A nanobody against an alphaproteobacterial PqqD family protein

The nanobody covered a mostly helical surface of its target, a PqqD family protein from Alphaproteobacteria. Acidic side chains lay toward one end of this patch and nonpolar ones along its middle, with loops at the edges. All structures and binding effects described here came from computation rather than measurement.

Target sequence: MIRWRRHPEAQATELDGEAFLVRRDRDAILHLNPTATALWRALDEPTSRDELVDVFALAYPEEPADRLTGDLDRALAALVADGMVTTDDE

Starting nanobody: QVQLQESGGGLVQAGGSLRLSCAASGNISSDTAMGWYRQAPGKEREFVAGIKNKLILYADSVKGRFTISRDNAKNTVYLQMNSLKPEDTAVYYCAASANGGKDFYWGQGTQVTVSS

Modelled complex:
């Protein structure tokens, strides 16, 4: 089972409901939109895709299920690509 | 078929606390996400908090004041509401979601009234 977690060197500051992420070992700042910020907040603990989908479906009930799932998959992939989130296969 | 029953609502003074409970029965599993919504008079229903396993989400308006928790053995979710404000006055609904939002269930609601 794949779990997503915050990178240990990633730190966040929130301003106006949106997160700004930095890696302690880098100079780059990544700004998260509100949806990506909600996802970052959800990764306080290592989390599976099914857990994310079910809780986000509860939080955003007017989103069609396929769109929500696609948006979550894209947001997760972007955070991994930017080095802010890592995965474990457990 | 899933039934959700809220309890614990009532009248409380501003600055006070209440604890809501929602018992789930029927064909529900521990894999179901559970949470709370609220609807103030004349407003749209809004998300308050949700939980599945260790994953928890809060609406910004309640973060730091409200705490959601779950007892999986009892299939019961709780909402501890502290530092209540008059704007928290609403009907609070328990909700459950599974199968990527394709299975979604609502409770009947419990009234919370915060007087100034």
């Amino acid at each position: 089972m794949i779990r997503w977690r915050r990178h240990p060197e990633a730190q966040a500051t929130e301003l106006d409901g949106e997160a700004f992420l930095v890696r302690r070992d880098r100079d780059a700042i990544l700004h998260l939109n509100p949806t990506a910020t909600a996802l970052w907040r959800a990764l306080d603990e290592p989390t599976s895709r099914d857990e994310l989908v079910d809780v986000f479906a509860l939080a955003y009930p007017e989103e069609p299920a396929d769109r929500l799932t696609g948006d979550l998959d894209r947001a997760l992939a972007a955070l991994v690509a930017d080095g802010m989130v890592t995965t474990d296969d457990e | 078929q899933v039934q959700l029953q809220e309890s614990g609502g009532g009248l409380v003074q501003a600055g006070g606390s209440l604890r809501l409970s929602c018992a789930a029965s029927g064909n529900i599993s521990s894999d179901t996400a559970m949470g709370w919504y609220r609807q103030a008079p004349g407003k749209e229903r809004e998300f308050v908090a949700g939980i599945k396993n260790k994953l928890i989400l809060y609406a910004d308006s309640v973060k730091g004041r409200f705490t959601i928790s779950r007892d999986n053995a009892k299939n019961t979710v709780y909402l501890q509401m502290n530092s209540l404000k008059p704007e928290d006055t609403a009907v609070y609904y328990c909700a459950a979601s599974a199968n990527g939002g394709k299975d979604f269930y609502w409770g009947q609601g419990t009234q919370v009234t915060v007087s100034s």

Numbering runs sequentially along each chain, with no antibody scheme. Every mutation was in the nanobody, and each mutant was built on and compared with the incumbent, the best design up to that point.

1. L57Y changed a CDR2 leucine that lay against target Ala42, Val55 and Phe56. The mutation was predicted to be beneficial, and the mutant became the incumbent. The tyrosine kept target Ala42 and Phe56, reached Ala38 and Ala59, and hydrogen-bonded to Tyr60. Its ring probably spanned this nonpolar patch better while also offering a polar tip.

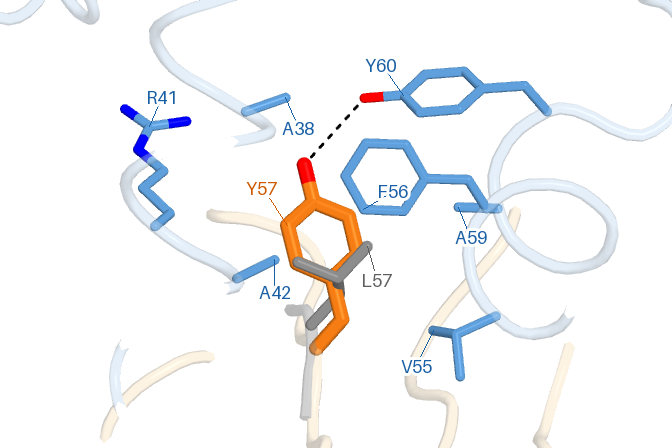
L57Y near target Ala38, Ala42, Phe56 and Tyr60, with the old side chain gray, the new one orange and target residues blue. Here and below, any dashes link polar atoms that lie close in one sampled model; the text counts only contacts that most of the models share.

2. L55I/A96D altered CDR2 Leu55, nestled among target Thr47, Glu51, Leu52 and Val55, and CDR3 Ala96, which grazed target Leu58. This mutant underperformed badly in silico. The isoleucine lost target Leu52, the aspartate found no stable partner, and binder Tyr57 and Phe104 also shed contacts. Either the changed branching or a charge near nonpolar surface could have been responsible.

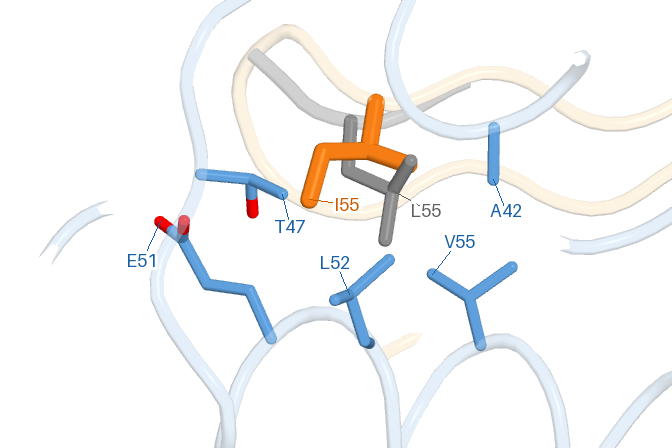
L55I with target Thr47, Glu51, Leu52 and Val55.

3. G35Y/G100W replaced CDR1 Gly35, marginally in contact with target Leu58, and CDR3 Gly100, whose backbone hydrogen-bonded to target Asp54. The pair was predicted to be strongly deleterious. No reliable binding mode emerged, perhaps because there was too little room for a large ring at one or both sites.

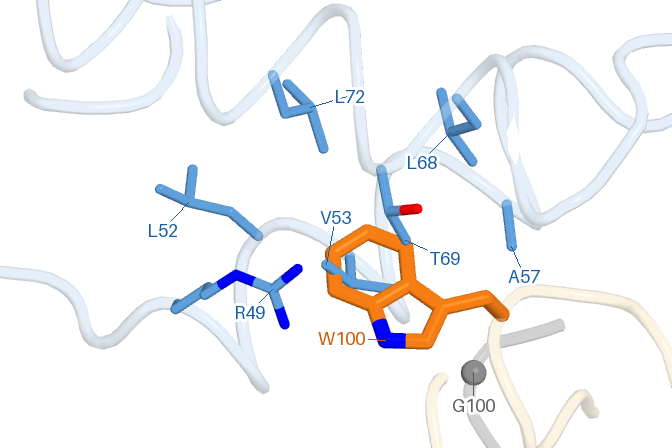
G100W, laid onto the incumbent's pose, with target Val53, Ala57 and Leu68.

4. In I51D/A95T, the original CDR2 isoleucine only brushed target Val55, and the CDR3 alanine did the same to target Leu58. The mutant fell far below the incumbent in silico and could not be placed with confidence. Such slight contacts explained little, though an aspartate at a position that usually faces the nanobody's core may have disturbed the fold.

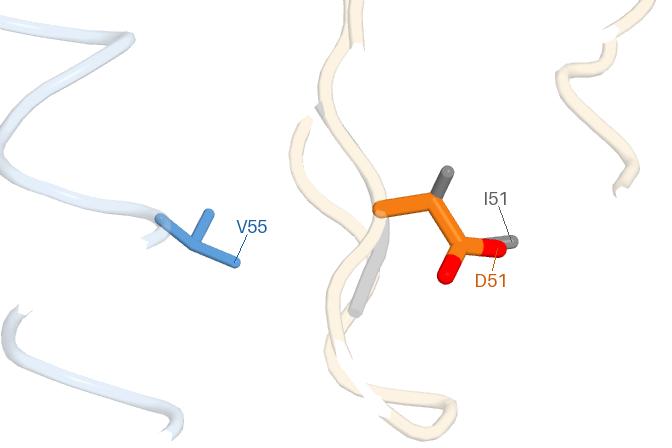
I51D, laid onto the incumbent's pose, beside target Val55.

5. K52R/Y57L exchanged CDR2 Lys52, which lay against target Glu51 and formed a salt bridge with Asp54, and restored leucine in place of the tyrosine bonded to target Tyr60. A strongly deleterious effect was predicted. The arginine preserved the bridge and added a hydrogen bond to the backbone of target Asp50, but the leucine held only target Val55 and Phe56. Given the first mutant, losing the tyrosine probably contributed, while the arginine's share remained unknown.

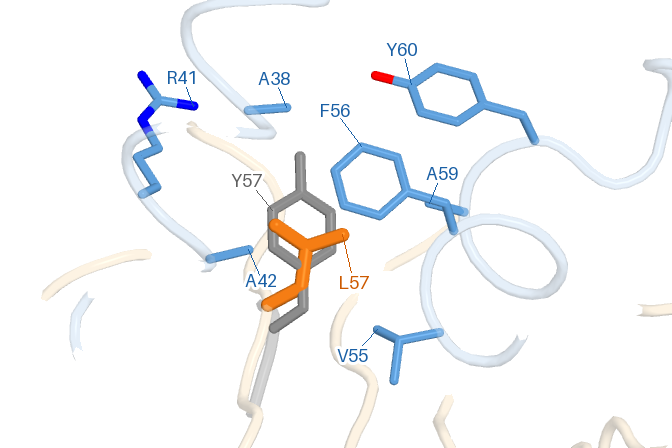
Y57L with target Ala38, Val55, Phe56 and Tyr60.

6. G101R/F104I acted on CDR3, where Gly101 skimmed target Asp54 and Ala57, and Phe104 rested on target Leu58 and Pro61. The mutant outperformed the incumbent in silico and replaced it. The arginine stretched across target Ala57, Ala65 and Leu68 and hydrogen-bonded to the backbone at Glu63 and Pro64. The isoleucine made no lasting contact, while binder Ala33 lost target Val55 and binder Gly100 lost its hydrogen bond. The added reach may have offset those losses, but neither mutation was tested alone.

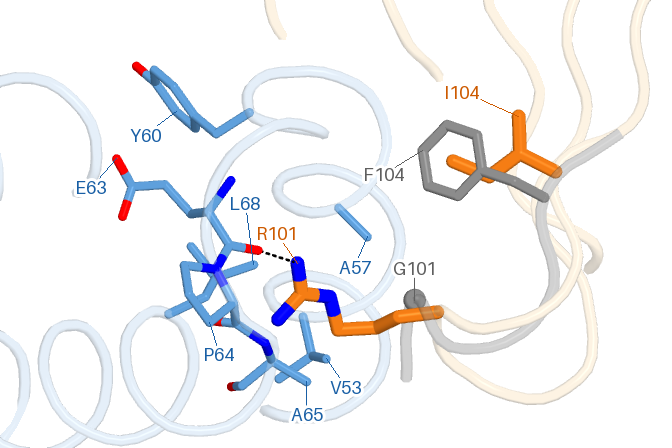
G101R/F104I with target Ala57, Glu63, Pro64, Ala65 and Leu68.

7. G50Y/R101F put rings in place of CDR2 Gly50, at the fringe of target Val55, and Arg101, with its bonds to the target backbone. The combination was predicted to be highly deleterious and gave no trustworthy complex. A tyrosine may have crowded the target helix, and a phenylalanine side chain could not supply the arginine's hydrogen bonds.

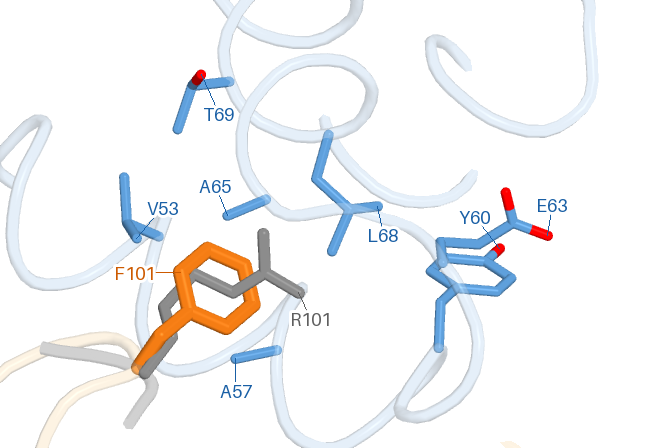
R101F with target Ala57, Glu63, Ala65 and Leu68.

8. K52Q/N53K changed the lysine paired with target Asp54 and the neighboring CDR2 asparagine, which hydrogen-bonded to target Glu51. In silico the mutant underperformed by a wide margin, and its position on the target was uncertain. Net charge was unchanged, which suggested that this acidic patch needed precisely placed partners.

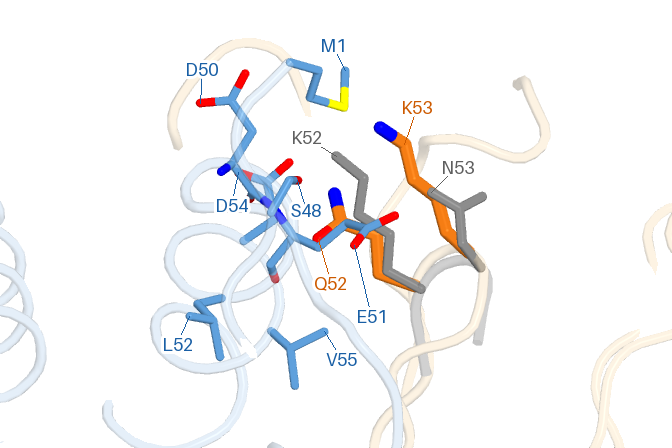
K52Q/N53K, laid onto the incumbent's pose, with target Asp50, Glu51 and Asp54.

9. A33Y/R101Y introduced tyrosines at CDR1 Ala33, which sat against target Asp54, and at Arg101, which extended to target Ala65 and Leu68. The prediction was strongly deleterious, with no dependable model of the complex. Since even alanine reached the helix from position 33, a ring there may not have fitted, although either mutation could have been at fault.

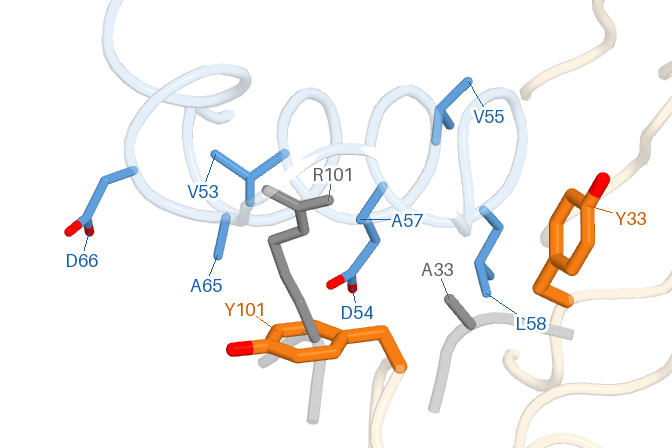
A33Y/R101Y with target Asp54, Val55, Ala57 and Ala65.

10. K52T/Y57L removed both the lysine that bridged to target Asp54 and the tyrosine spanning target Ala38 to Tyr60. This mutant greatly underperformed the incumbent in silico. Unlike K52R/Y57L, it had no convincing binding mode, hinting that a long, positive side chain at binder position 52 helped to locate the nanobody.

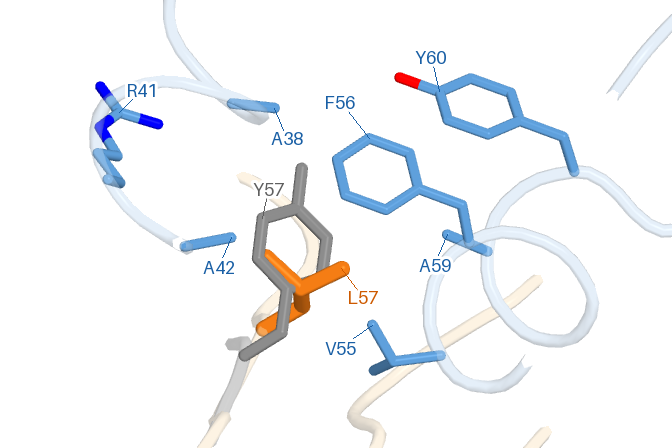
Y57L with target Ala38, Ala42, Phe56 and Tyr60.

11. R101V shortened the arginine that covered target Ala57, Ala65 and Leu68 and bonded to the nearby backbone. The mutation was predicted to be neutral, and the incumbent stayed. Valine touched only target Ala57, so the arginine's distant contacts were apparently dispensable. Losing them was therefore unlikely to explain the outcomes of mutants 7 and 9.

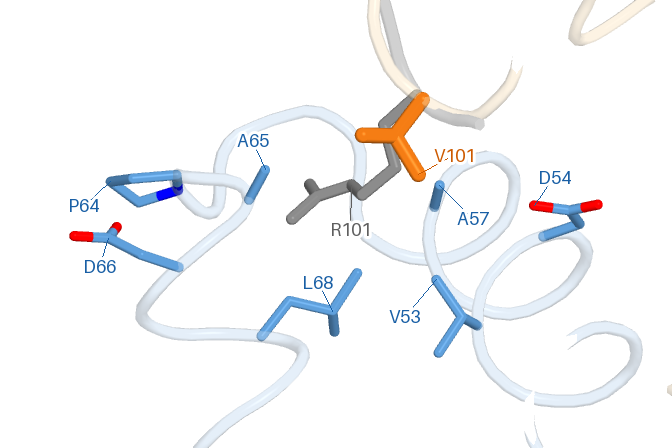
R101V with target Ala57, Pro64, Ala65 and Leu68.

12. L55Y/S97D replaced the leucine seated against target Leu52 and Val55, along with CDR3 Ser97, which touched target Leu58. Together they were predicted to be severely deleterious, and no credible pose was found. Tyrosine may have overfilled the leucine's niche, or aspartate may have been unwelcome beside a nonpolar residue on an acidic helix.

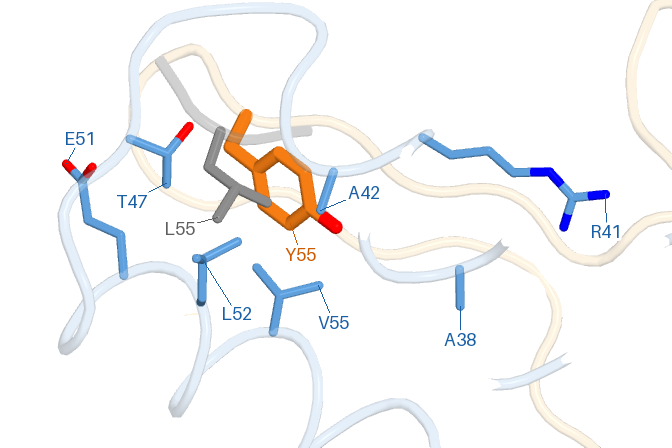
L55Y with target Thr47, Glu51, Leu52 and Val55.

13. Y57V/G100R swapped out the tyrosine bonded to target Tyr60 and a glycine that by then only grazed target Asp54. The mutant underperformed heavily in silico. Valine reached just target Val55 and Phe56, the new arginine found no steady partner, and binder Arg101 lost its bond to target Glu63. Binder Leu55 gained target Ala42 and binder Lys63 formed a salt bridge with target Glu14, but these apparently did not compensate.

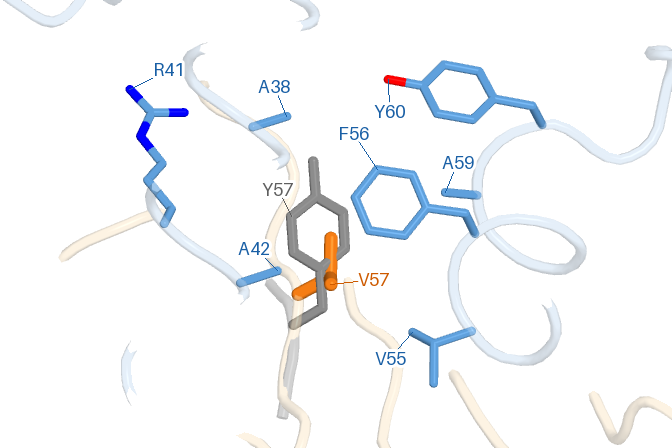
Y57V with target Ala38, Val55, Phe56 and Tyr60.

14. A33H/R101I changed the alanine beside target Asp54 and the arginine lying across target Ala57. A large deleterious effect was predicted, and the complex could not be modelled reliably. Because the similar valine had been tolerated at binder position 101, suspicion fell mainly on bulk at position 33.

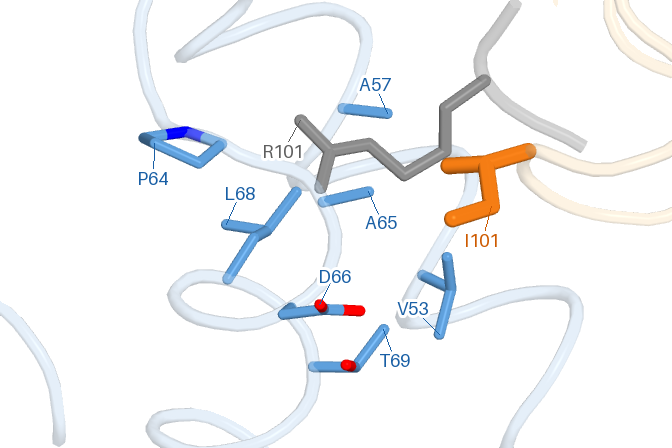
R101I with target Ala57, Ala65 and Leu68.

15. S97L/I104R altered CDR3 Ser97, next to target Leu58, and Ile104, which had no consistent partner. Predicted to be beneficial, this mutant became the incumbent. The leucine lay against target Ala57 and Leu58, and the new arginine hydrogen-bonded to the backbone of that alanine. Binder Arg101 left target Ala57 and Glu63 to form a salt bridge with Asp54, while binder Tyr57 traded packing against target Tyr60 for Val55, keeping its hydrogen bond. Better nonpolar cover and charge pairing may both have helped, and the two mutations could not be credited separately.

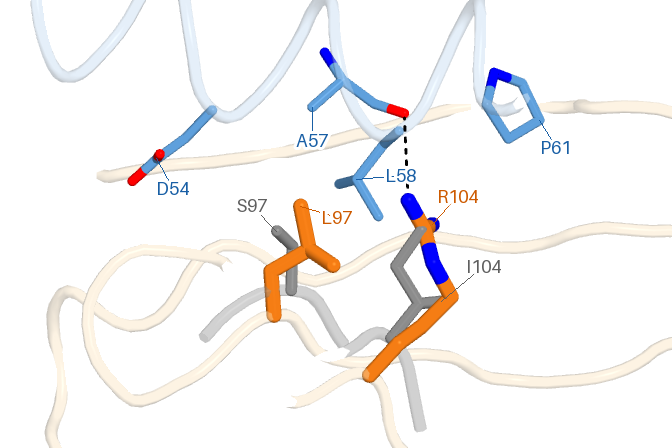
S97L/I104R with target Asp54, Ala57, Leu58 and Pro61.

16. L97W enlarged the leucine that covered target Ala57 and Leu58. It underperformed the incumbent in silico. Tryptophan touched the same residues, but binder Arg104 lost its hydrogen bond and binder Tyr57 shifted its packing from target Val55 back to Tyr60. The extra bulk seemed to unsettle the interface without reaching new partners.

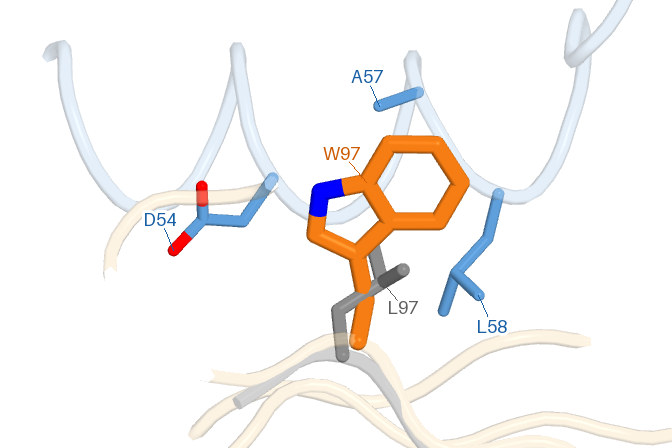
L97W with target Asp54, Ala57 and Leu58.

17. Y57L/R101G restored two starting residues, giving up the tyrosine bonded to target Tyr60 and the arginine now engaging target Val53 and Asp54. The reversion was predicted to be deleterious. Leucine kept target Ala42, Val55 and Phe56 but lost Ala38, Ala59 and Tyr60, and glycine scarcely met target Asp54. The tyrosine's loss probably mattered again, possibly along with the salt bridge.

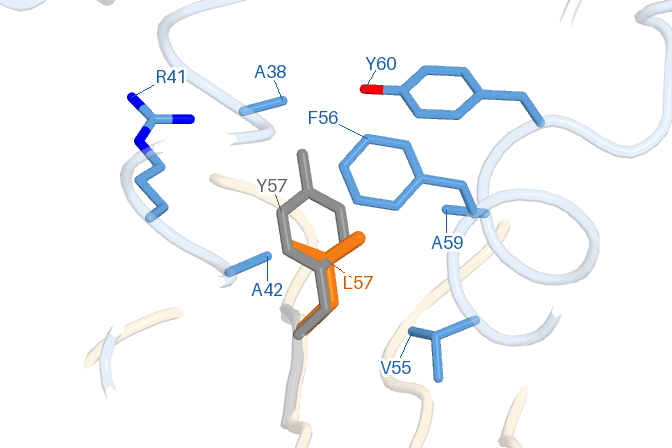
Y57L with target Ala42, Val55, Phe56 and Tyr60.

18. K54S/L55I changed CDR2 Lys54, which leaned on target Glu45, and Leu55, in its niche by target Leu52. The mutant underperformed sharply in silico. Serine hardly reached target Glu45, and isoleucine picked up that residue but again lost target Leu52. Binder Tyr57 gained target Arg41, while binder Tyr37 stopped packing against target Leu58. The repeated loss of target Leu52 suggested that leucine's shape mattered, although the lysine's removal may also have counted.

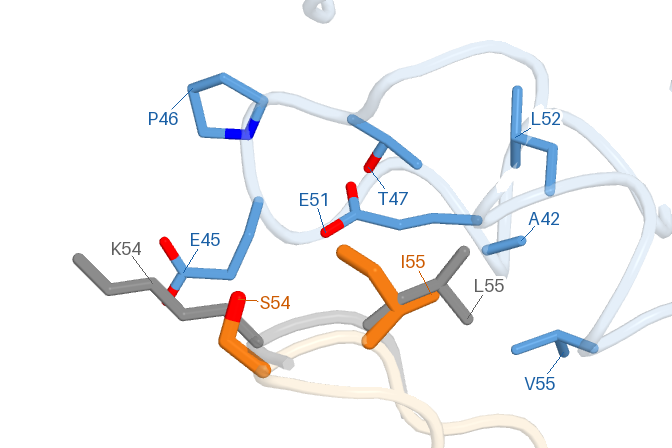
K54S/L55I with target Glu45, Thr47, Glu51 and Leu52.

The best design overall was mutant 15, which carried L57Y/S97L/G101R/F104R relative to the start. It far outperformed the starting nanobody in silico, and its interface was predicted with confidence.

Final nanobody: QVQLQESGGGLVQAGGSLRLSCAASGNISSDTAMGWYRQAPGKEREFVAGIKNKLIYYADSVKGRFTISRDNAKNTVYLQMNSLKPEDTAVYYCAALANGRKDRYWGQGTQVTVSS

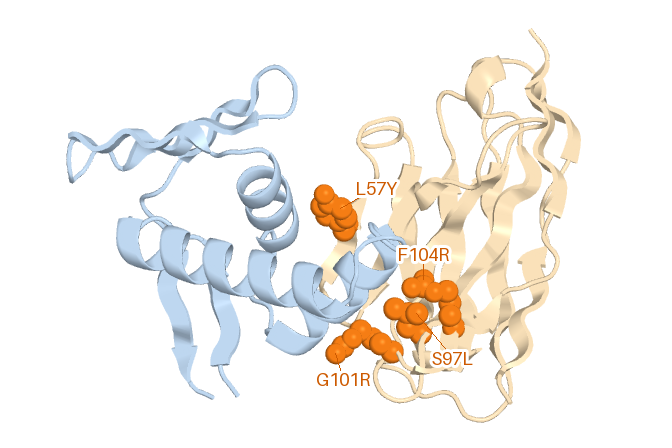
The final complex, with the target pale blue, the nanobody pale orange and side chains that differ from the start as orange spheres.

The predictions favored a binder that matched both characters of the target helix running from Asp50 to Ala59. Its nonpolar part, with the adjoining Ala38 and Ala42, was best served by tyrosine at binder position 57, which also hydrogen-bonded to target Tyr60. This was the only gain traced to a single mutation. Leucine suited binder position 55, against target Leu52 and Val55, and was preferred to tryptophan at position 97, over target Ala57 and Leu58. Framework Tyr37 and Phe47 completed the cover of target Leu58, and framework Asp60 paired with target Arg41.

The acidic part favored well-placed polar and positive groups: binder Lys52 at target Asp54, binder Asn53 at target Glu51, and binder Lys54 near target Glu45. In CDR3, Arg104 bonded to the target backbone and Arg101 added a salt bridge, though valine had served about as well at 101 in an earlier background.

The predictions argued against smaller side chains at binder position 57, isoleucine or tyrosine at 55, and loss of the charge at 52. They also discouraged bulk at 33, 35, 50 and 100, and aspartate at 51, 96 and 97. Most of these cautions came from paired mutations, so they apply less certainly to any one position.